# Case Study: An Antibody Fv on the Arsenic Metallochaperone ArsD

The target is the arsenite efflux transporter metallochaperone ArsD from Domibacillus.

Target sequence: MTTIHIFDPAMCCSGTCGPRVDPELARVAASVHMWQEKGAHIKRFNLADHSEAFLENETVHTLMQEKGPGILPIIFLNGEVVKERMYPTDAEFAEWLGAEAGSLQK

Starting heavy and light variable domains, each numbered sequentially from its own first residue: VH: EVQLVESGGGLVQPKGSLKLSCATSGFTFSKYFMHWVRQAPGKDLEWVARINSPKSGSATYYAASVKDRITISRDDSQSMLYLEMNSLRSEDTAMYYCVREPIPLKKDDREFWGQGTTLTVSS VL: EIQMTQTTSSLSASLGDRVTISCRASQDVRISVNWYQQQPDGAVKLLIYYNSFLQSGVPSRFSGSGSGTDYSLTITNLEQEDIATYFCQQDDGSQYTFGGGTKLEIK

Folding the sequences together gives this model.
Amino acid sequence: MTTIHIFDPAMCCSGTCGPRVDPELARVAASVHMWQEKGAHIKRFNLADHSEAFLENETVHTLMQEKGPGILPIIFLNGEVVKERMYPTDAEFAEWLGAEAGSLQK
Amino acid sequence: EVQLVESGGGLVQPKGSLKLSCATSGFTFSKYFMHWVRQAPGKDLEWVARINSPKSGSATYYAASVKDRITISRDDSQSMLYLEMNSLRSEDTAMYYCVREPIPLKKDDREFWGQGTTLTVSS
Amino acid sequence: EIQMTQTTSSLSASLGDRVTISCRASQDVRISVNWYQQQPDGAVKLLIYYNSFLQSGVPSRFSGSGSGTDYSLTITNLEQEDIATYFCQQDDGSQYTFGGGTKLEIK
């Protein structure tokens, strides 16, 4: 079972706090939503709303302390860090989730 | 009670050397990243160096203006922070502060500054 | 190396006012901005870290905001004790750069 955890930087709600939405954030939100509708196990944590999750995850907390909060986002695939500073591309989501998503379609 | 006490400042001639010390107490020194920050008279704050905790490999980082002339180090058995300075210049004249970096997001944890020690490089 | 610019070197305001102190980074610093207060006697205190997180013990009338290259510190309901110089600082995990400071005076 494939699990993706995304540790997001502090943002005022996903792109709705200003007059303009960051296209990358909108793309990621749409991709995460689409894969979750297909049954994928994707969970997101926002630094502003879920700070305890950042403190309790020793890997995330250590990376932030050593490299600063600009290391966010941090992406875990099955408990291992696979990306820092960047969100997964649509191709990466498909690569990581594609086989399992096919099994979840029933 | 957290205490940071700097010492070893004084008057030195250009191209001289000096070693600053920071004696710490009231906390588990080895858990914390430590910094040196300086301020020349009437000037802005200037970060000098950082040393990570031993768990983070005691990695060191230096401001570009002082790289290659300055060494930050720590003795975790004695809870001491050091700054060794060589090839001193008039621009190094400042108050030098020992600073304990807070553990981010940790409830009730704070940044602490020492009182500072003055380094004067004669003209 | 990242430069932090505070174009306003001094600011005068009245007790009870709302003031905003600006800081611009030479490149995107990804919310890695801290705010410091230095009192007239020289004492330095961290106010805000990670752009918007209050350091323990700092009054809630202080707040930080911004993104990319543009950041600000806002002080509401200005009090006499807020007479100080305020510095922004970027923290990219390997370099730390202070802005030039903004001296706040009460009329």
């Amino acid at each position: 079972m494939t699990t993706i955890h995304i540790f997001d930087p502090a943002m005022c709600c996903s792109g709705t706090c200003g007059p303009r939405v960051d296209p990358e954030l909108a793309r990621v939100a749409a991709s995460v939503h689409m894969w979750q509708e297909k049954g994928a196990h994707i969970k997101r944590f926002n630094l502003a709303d879920h700070s305890e999750a950042f403190l309790e995850n020793e890997t995330v907390h250590t990376l932030m302390q050593e490299k600063g909060p600009g290391i966010l986002p941090i992406i875990f695939l099955n408990g291992e860090v696979v990306k820092e500073r960047m969100y997964p591309t649509d191709a990466e989501f498909a690569e990581w989730l594609g086989a399992e998503a096919g099994s979840l379609q029933k | 009670e957290v205490q940071l006490v700097e010492s070893g400042g004084g008057l030195v001639q250009p191209k001289g050397s000096l070693k600053l010390s920071c004696a710490t107490s009231g906390f588990t020194f080895s858990k914390y990243f430590m910094h040196w920050v300086r301020q020349a008279p009437g000037k802005d704050l200037e970060w000098v160096a950082r040393i990570n905790s031993p768990k983070s490999g005691s990695a060191t980082y230096y401001a570009a203006s002082v790289k290659d002339r300055i060494t930050i180090s720590r003795d975790d058995s004695q809870s001491m922070l050091y700054l060794e300075m060589n090839s001193l210049r008039s621009e190094d004249t400042a108050m030098y502060y020992c600073v304990r970096e807070p553990i981010p997001l940790k409830k009730d944890d704070r940044e602490f500054w020492g009182q500072g020690t003055t380094l004067t490089v004669s003209s | 190396e990242i430069q932090m610019t505070q174009t306003t070197s001094s600011l005068s305001a009245s007790l009870g006012d709302r003031v905003t102190i600006s800081c611009r980074a030479s490149q995107d610093v990804r919310i890695s901005v801290n705010w410091y207060q230095q009192q007239p006697d020289g004492a330095v205190k961290l106010l805000i870290y990670y752009n918007s997180f209050l350091q323990s013990g700092v009054p809630s009338r202080f707040s930080g905001s911004g993104s990319g290259t543009d950041y600000s510190l806002t002080i509401t309901n200005l009090e006499q004790e807020d007479i100080a110089t305020y510095f922004c600082q970027q923290d990219d995990g390997s370099q730390y750069t202070f802005g030039g400071g903004t001296k706040l005076e009460i009329k």

Every structure and every effect on binding described here was computed, not measured.

## 1. Heavy S56I

For this binder, S56I in the heavy chain is predicted to hinder binding, and by a wide margin. Heavy Ser56 sits in CDR-H2, where it hydrogen-bonds to the target's Glu66 and lies against it. With isoleucine there, the model finds no placement it can trust, so no new contacts can be read. A likely reason is that isoleucine's hydrocarbon side chain cannot hydrogen-bond to a charged glutamate. The incumbent keeps Ser56.

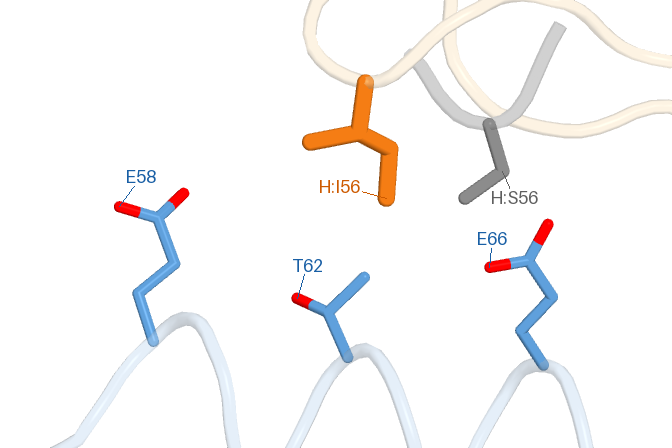
Heavy S56I beside target residues Glu58, Thr62 and Glu66, with the old side chain in gray, the new one in orange and the target in blue. Only one of the repeated predictions is pictured each time, with dashes for its possible hydrogen bonds; the discussion ignores those that don't recur across predictions.

## 2. Light S32G

S32G in the light chain is a large predicted loss for binding. Light Ser32, in CDR-L1, touches the target's Pro69, and its side chain hydrogen-bonds to the backbone of Gly70. Glycine has no side chain to do either job, which probably accounts for much of the loss. The mutant's position on the target is left unresolved, and the incumbent stands.

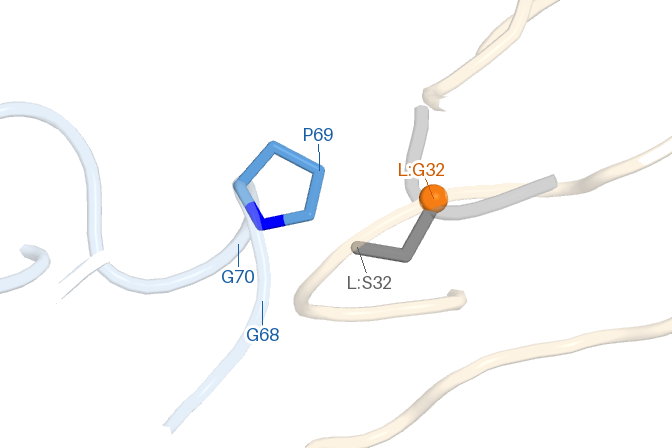
Light S32G, laid onto the earlier design's pose, near target residues Gly68, Pro69 and Gly70.

## 3. Heavy I103T

Of the two, the incumbent and the I103T mutant, the better predicted binder of the target is the incumbent, by far. Heavy Ile103 lies in CDR-H3 and makes only faint contact with the target's His61 and Gln65. The threonine version yields no dependable pose. Threonine is the more polar residue, but contacts this slight do not explain so large a drop. Ile103 stays.

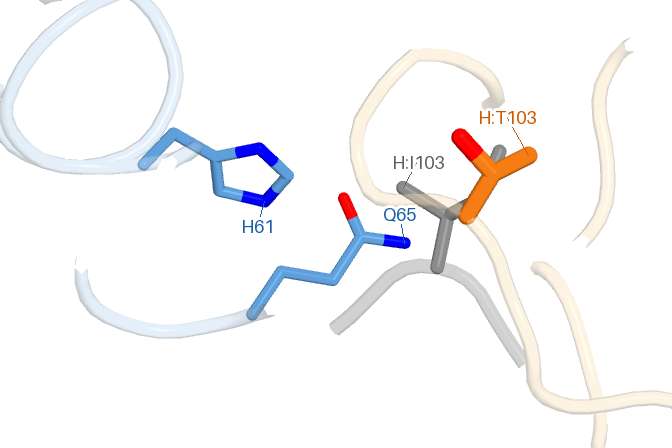
Heavy I103T, laid onto the earlier design's pose, near target residues His61 and Gln65.

## 4. Light Y50V

For this binder, Y50V in the light chain is predicted to hinder binding severely. Light Tyr50, in CDR-L2, rests against the target's Met64 and Pro69. Valine is also able to make nonpolar contact, but it is much smaller and has no aromatic ring, so it probably covers too little of this surface. The model cannot settle the mutant on the target, and the incumbent retains Tyr50.

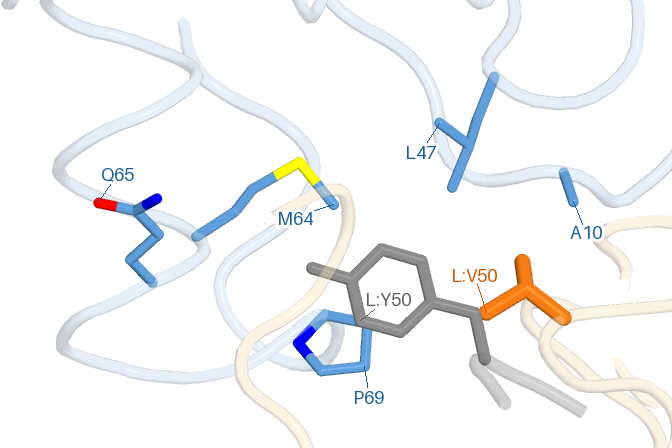
Light Y50V near target residues Ala10, Leu47, Met64, Gln65 and Pro69.

## 5. Light R30G

R30G in the light chain is a large predicted loss for binding. Light Arg30, in CDR-L1, lies against the target's Gly70 and Arg85, and its side chain hydrogen-bonds to the backbone of Gly70, Leu72 and Arg85.

Glycine keeps no steady contact. Light Ser32 loses its hydrogen bond to the Gly70 backbone, and heavy Pro104 loses both its backbone hydrogen bond to His61 and its packing there. In exchange, heavy Leu105 reaches Ser51 and heavy Lys106 reaches Leu55. The mutation also removes a positive charge that sat close to the target's Arg85, but that relief seemingly does not repay the lost hydrogen bonds. Arg30 remains in the incumbent.

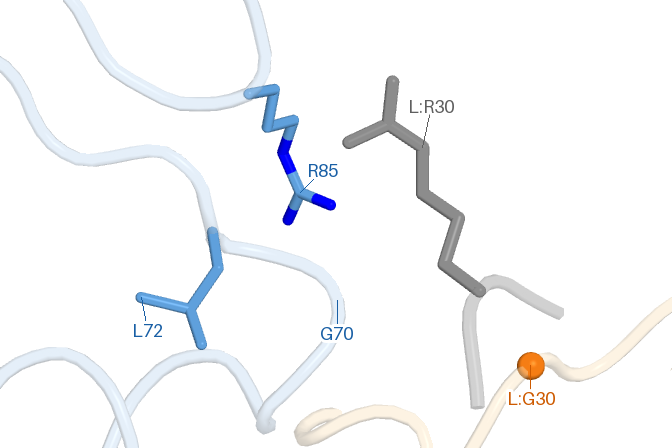
Light R30G near target residues Gly70, Leu72 and Arg85.

## 6. Heavy L105V

Of the two, the incumbent and the L105V mutant, the better predicted binder of the target is the incumbent, again by far. Heavy Leu105, in CDR-H3, makes nonpolar contact with the target's Leu47. Valine is just as greasy but shorter, so it may not fill the same space. That is a small change for so large an effect, and with no reliable pose for the mutant the inference is tentative. Leu105 stays.

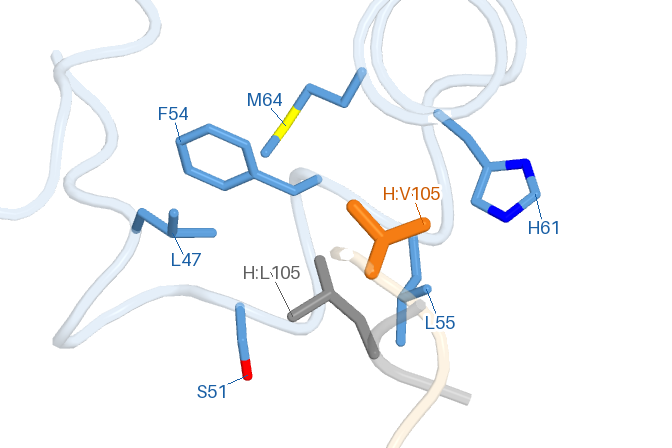
Heavy L105V near target residues Leu47, Ser51, Phe54, Leu55, His61 and Met64.

## 7. Heavy P104L

For this binder, P104L in the heavy chain is predicted to hinder binding strongly. Heavy Pro104, in CDR-H3, uses its backbone to hydrogen-bond to the target's His61 and packs against His61 and Gln65. Leucine is nonpolar too, so greasiness is not what is lost. Proline's rigid ring may instead help to hold the loop in shape. The leucine mutant has no well-defined pose, and the incumbent is unchanged.

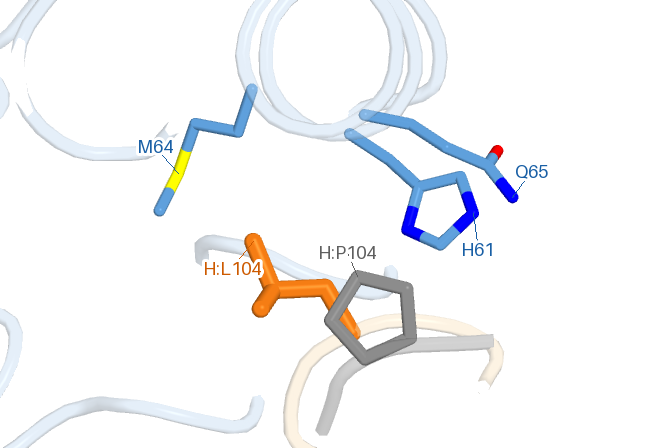
Heavy P104L near target residues His61, Met64 and Gln65.

## 8. Heavy K106N

K106N in the heavy chain is a large predicted loss for binding. Heavy Lys106, in CDR-H3, only grazes the target's Leu55. Asparagine is shorter and uncharged, and the model cannot say with confidence where the mutant sits. Nothing in the incumbent's contacts accounts for the size of this loss, so the cause stays open. Lys106 is kept.

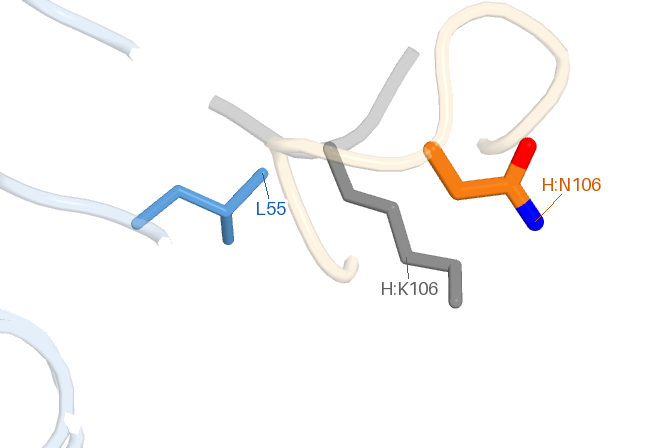
Heavy K106N, laid onto the earlier design's pose, near target residue Leu55.

## 9. Light Y50D

Of the two, the incumbent and the Y50D mutant, the better predicted binder of the target is the incumbent, by a large margin. This is the CDR-L2 tyrosine that lies against the target's Met64 and Pro69. Aspartate takes away the ring and offers a small, negatively charged group to a nonpolar patch, a poor match in all likelihood. As with valine here, no trustworthy pose emerges, and Tyr50 stays.

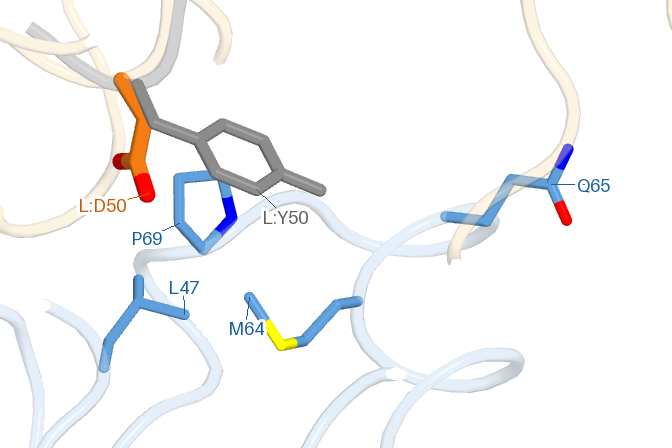
Light Y50D, laid onto the earlier design's pose, near target residues Leu47, Met64, Gln65 and Pro69.

## 10. Heavy K55L

For this binder, K55L in the heavy chain is predicted to hinder binding greatly. Heavy Lys55, in CDR-H2, forms a salt bridge with the target's Glu58. Leucine carries no charge, so it cannot replace that pairing, and this probably contributes to the loss. The mutant's pose is too uncertain to show what takes its place. The incumbent keeps Lys55.

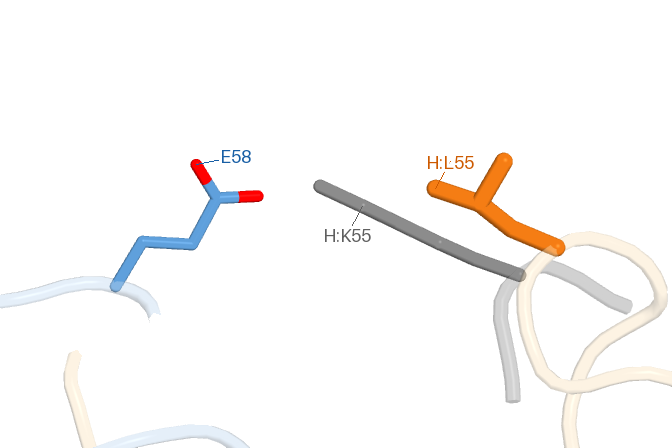
Heavy K55L, laid onto the earlier design's pose, near target residue Glu58.

## 11. Heavy N52L

N52L in the heavy chain is a predicted gain for binding, a plain one. Heavy Asn52, in CDR-H2, has only marginal contact with the target's Glu66. Leu52 packs against that residue, presumably along the hydrocarbon part of its side chain. Nearby, the side chain of heavy Arg50 adds a hydrogen bond to the backbone of Gln65. The mutant becomes the incumbent, and Leu52 is carried forward.

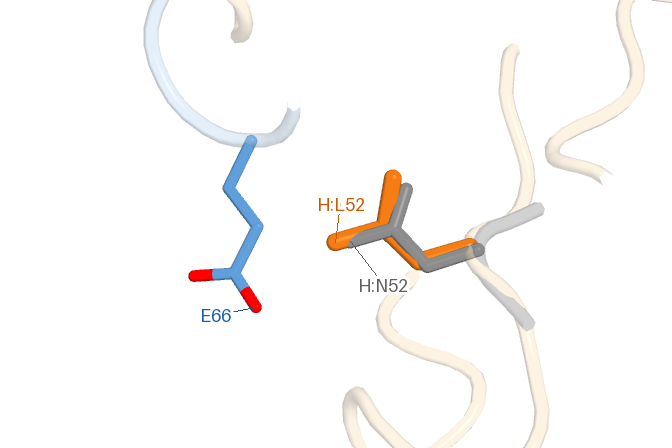
Heavy N52L near target residue Glu66.

## 12. Light I31L

Of the two, the incumbent and the I31L mutant, the better predicted binder of the target is the mutant, by a clear step. Light Ile31, in CDR-L1, lies at the edge of contact with the target's Pro9, Ala10 and Pro69. Leu31 settles against Ala10. The two side chains are equal in size and similarly greasy, so the difference probably lies in their shape. The new incumbent carries heavy Leu52 and light Leu31.

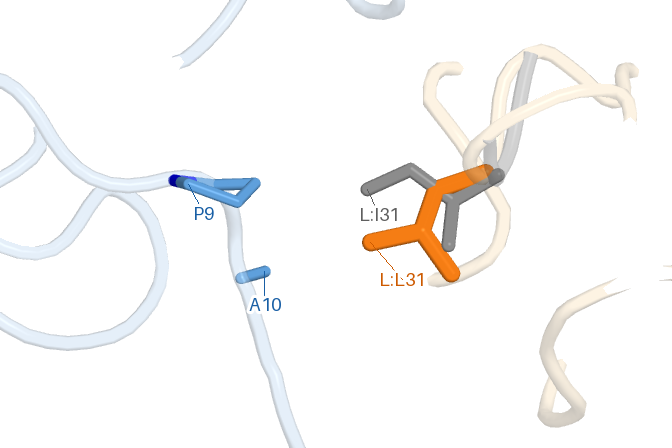
Light I31L near target residues Pro9 and Ala10.

## 13. Heavy L52Y

For this binder, L52Y in the heavy chain is predicted to hinder binding badly. The mutation replaces the leucine that now packs against the target's Glu66. Tyrosine could in principle lie there too, but it is bulkier and may not fit the space that leucine fills. The model gives no firm pose against which to check this. Leu52 stays in the incumbent.

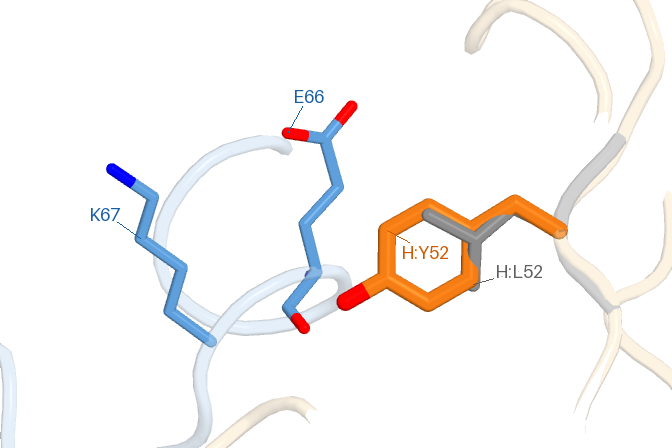
Heavy L52Y, laid onto the earlier design's pose, near target residues Glu66 and Lys67.

## 14. Light G93T

G93T in the light chain is a large predicted loss for binding. Light Gly93, in CDR-L3, passes close to the target's Glu66, Lys67 and Gly68 with little real contact. Thr93 has no lasting contact at all, and the interface rearranges around it.

Heavy Leu105 gains Ser51 and Leu55, and light Tyr50 gains Leu47. Heavy Pro104 loses its packing on His61, while light Arg30 loses its packing on Gly70 and its hydrogen bond to the Leu72 backbone. The added side chain may simply need room that is not there. The incumbent keeps Gly93.

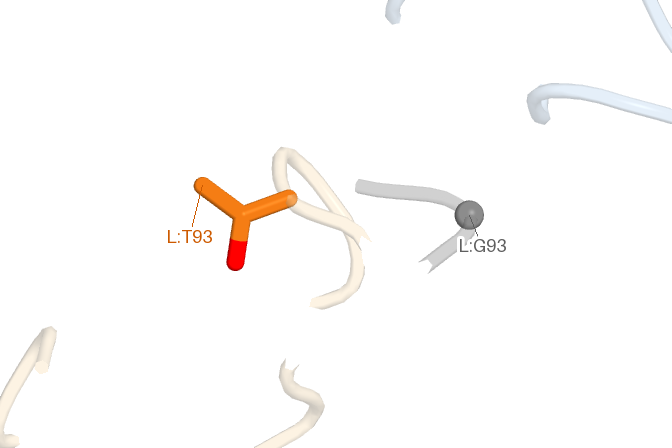
Light G93T, with the old binder laid onto the new pose and no target residue close enough to be drawn.

## 15. Light Y50R

Of the two, the incumbent and the Y50R mutant, the better predicted binder of the target is the incumbent, by far. Arginine is a long side chain, so unlike valine or aspartate it does not lack reach toward the target's Met64 and Pro69. It does lack the aromatic ring, and it brings a positive charge to a nonpolar surface, which may be why it fares no better. The mutant's pose is unreliable, and Tyr50 remains.

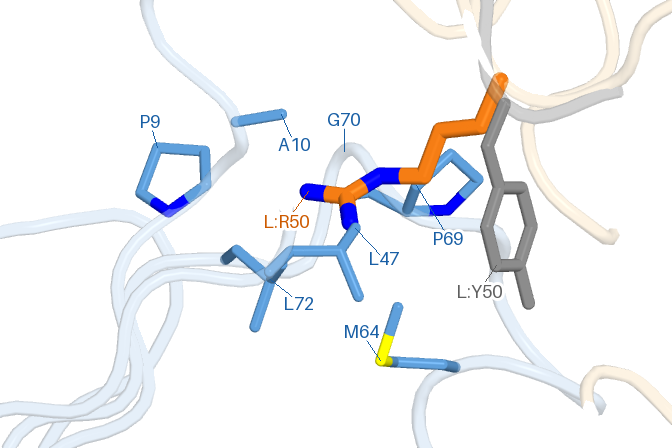
Light Y50R, laid onto the earlier design's pose, near target residues Pro9, Ala10, Leu47, Met64, Pro69, Gly70 and Leu72.

## 16. Light G93V

For this binder, G93V in the light chain is predicted to hinder binding by a wide margin. Val93 comes only loosely near the target's Lys67 and Arg85. Light Asp92 gains a salt bridge with Arg85, yet heavy Pro104 again loses its packing on His61. Crowding by the new side chain would fit this result as it fits threonine's, and the added salt bridge evidently does not compensate. Gly93 stays.

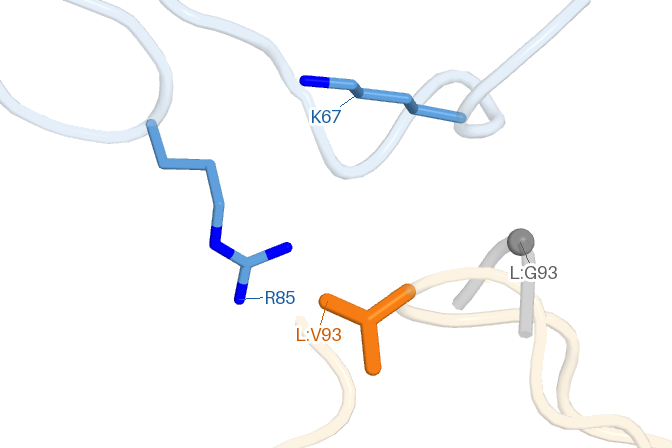
Light G93V, with the old binder laid onto the new pose, near target residues Lys67 and Arg85.

## 17. Light G93S

G93S in the light chain is a predicted loss for binding, plain but not large. Ser93 holds no steady contact with the target. Light Tyr50 gains a hydrogen bond from its side chain to the Met64 backbone, but light Arg30 loses all three of its hydrogen bonds, to the backbone of Gly70, Leu72 and Arg85. Serine is smaller than threonine or valine, which may be why it costs less. The incumbent is unchanged.

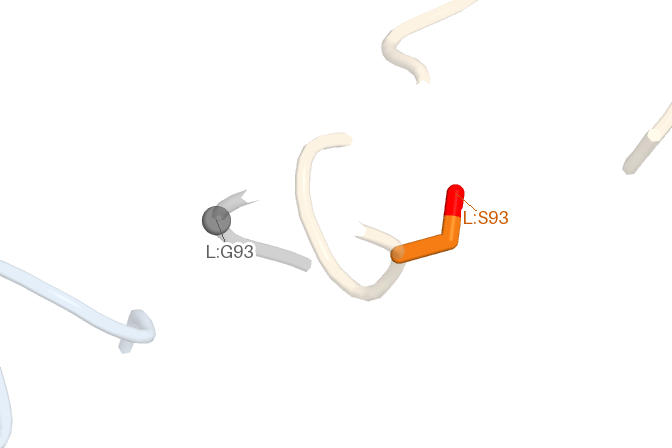
Light G93S, with the old binder laid onto the new pose and no target residue close enough to be drawn.

## The Final Design

The best design is the starting antibody with N52L in the heavy chain plus I31L in the light chain. It is predicted to bind far better than the start, and its modelled interface is confident.

Final heavy and light variable domains: VH: EVQLVESGGGLVQPKGSLKLSCATSGFTFSKYFMHWVRQAPGKDLEWVARILSPKSGSATYYAASVKDRITISRDDSQSMLYLEMNSLRSEDTAMYYCVREPIPLKKDDREFWGQGTTLTVSS VL: EIQMTQTTSSLSASLGDRVTISCRASQDVRLSVNWYQQQPDGAVKLLIYYNSFLQSGVPSRFSGSGSGTDYSLTITNLEQEDIATYFCQQDDGSQYTFGGGTKLEIK

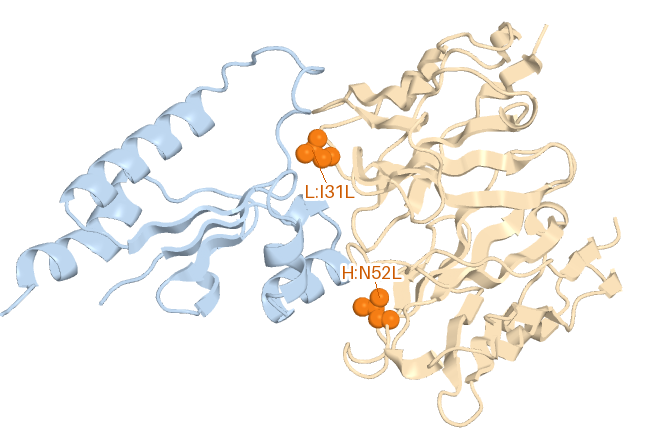
The whole final complex, with the target in pale blue, the binder in pale orange and the side chains that differ from the start as orange spheres.

## What This Target Wants from a Binder

The predictions favor a heavy chain that matches the target's acidic helix residue by residue. Position 55 calls for a positive charge facing Glu58, and position 56 for a small polar side chain that can hydrogen-bond to Glu66. Position 52 favors leucine against Glu66, over both asparagine and the bulkier tyrosine. In CDR-H3, Pro104 at His61 and Gln65 and Leu105 at Leu47 are best kept, since even similar nonpolar replacements are predicted to fail. Ile103 and Lys106 also seem worth keeping, though their contacts do not show why.

On the light chain, position 30 needs a long side chain that can hydrogen-bond to the backbone of Gly70, Leu72 and Arg85, as arginine does. Position 32 needs a small hydrogen-bonding one, as serine is. Position 31 favors leucine beside Ala10. Position 50 wants an aromatic ring over Met64 and Pro69, and small, negative and positive replacements all fare far worse there. Position 93 is best left as glycine, with the larger side chains predicted to cost the most.

What to avoid, then, is losing a charge or hydrogen bond that is already paired, placing charge on the Met64 and Pro69 patch, and adding bulk at light position 93. Both predicted gains come from positions that had barely been in contact, where a leucine found a surface to rest on. Heavy Phe33, heavy Arg50 and light Phe53 also touch the target, but they were never varied, so their importance is untested even in the model.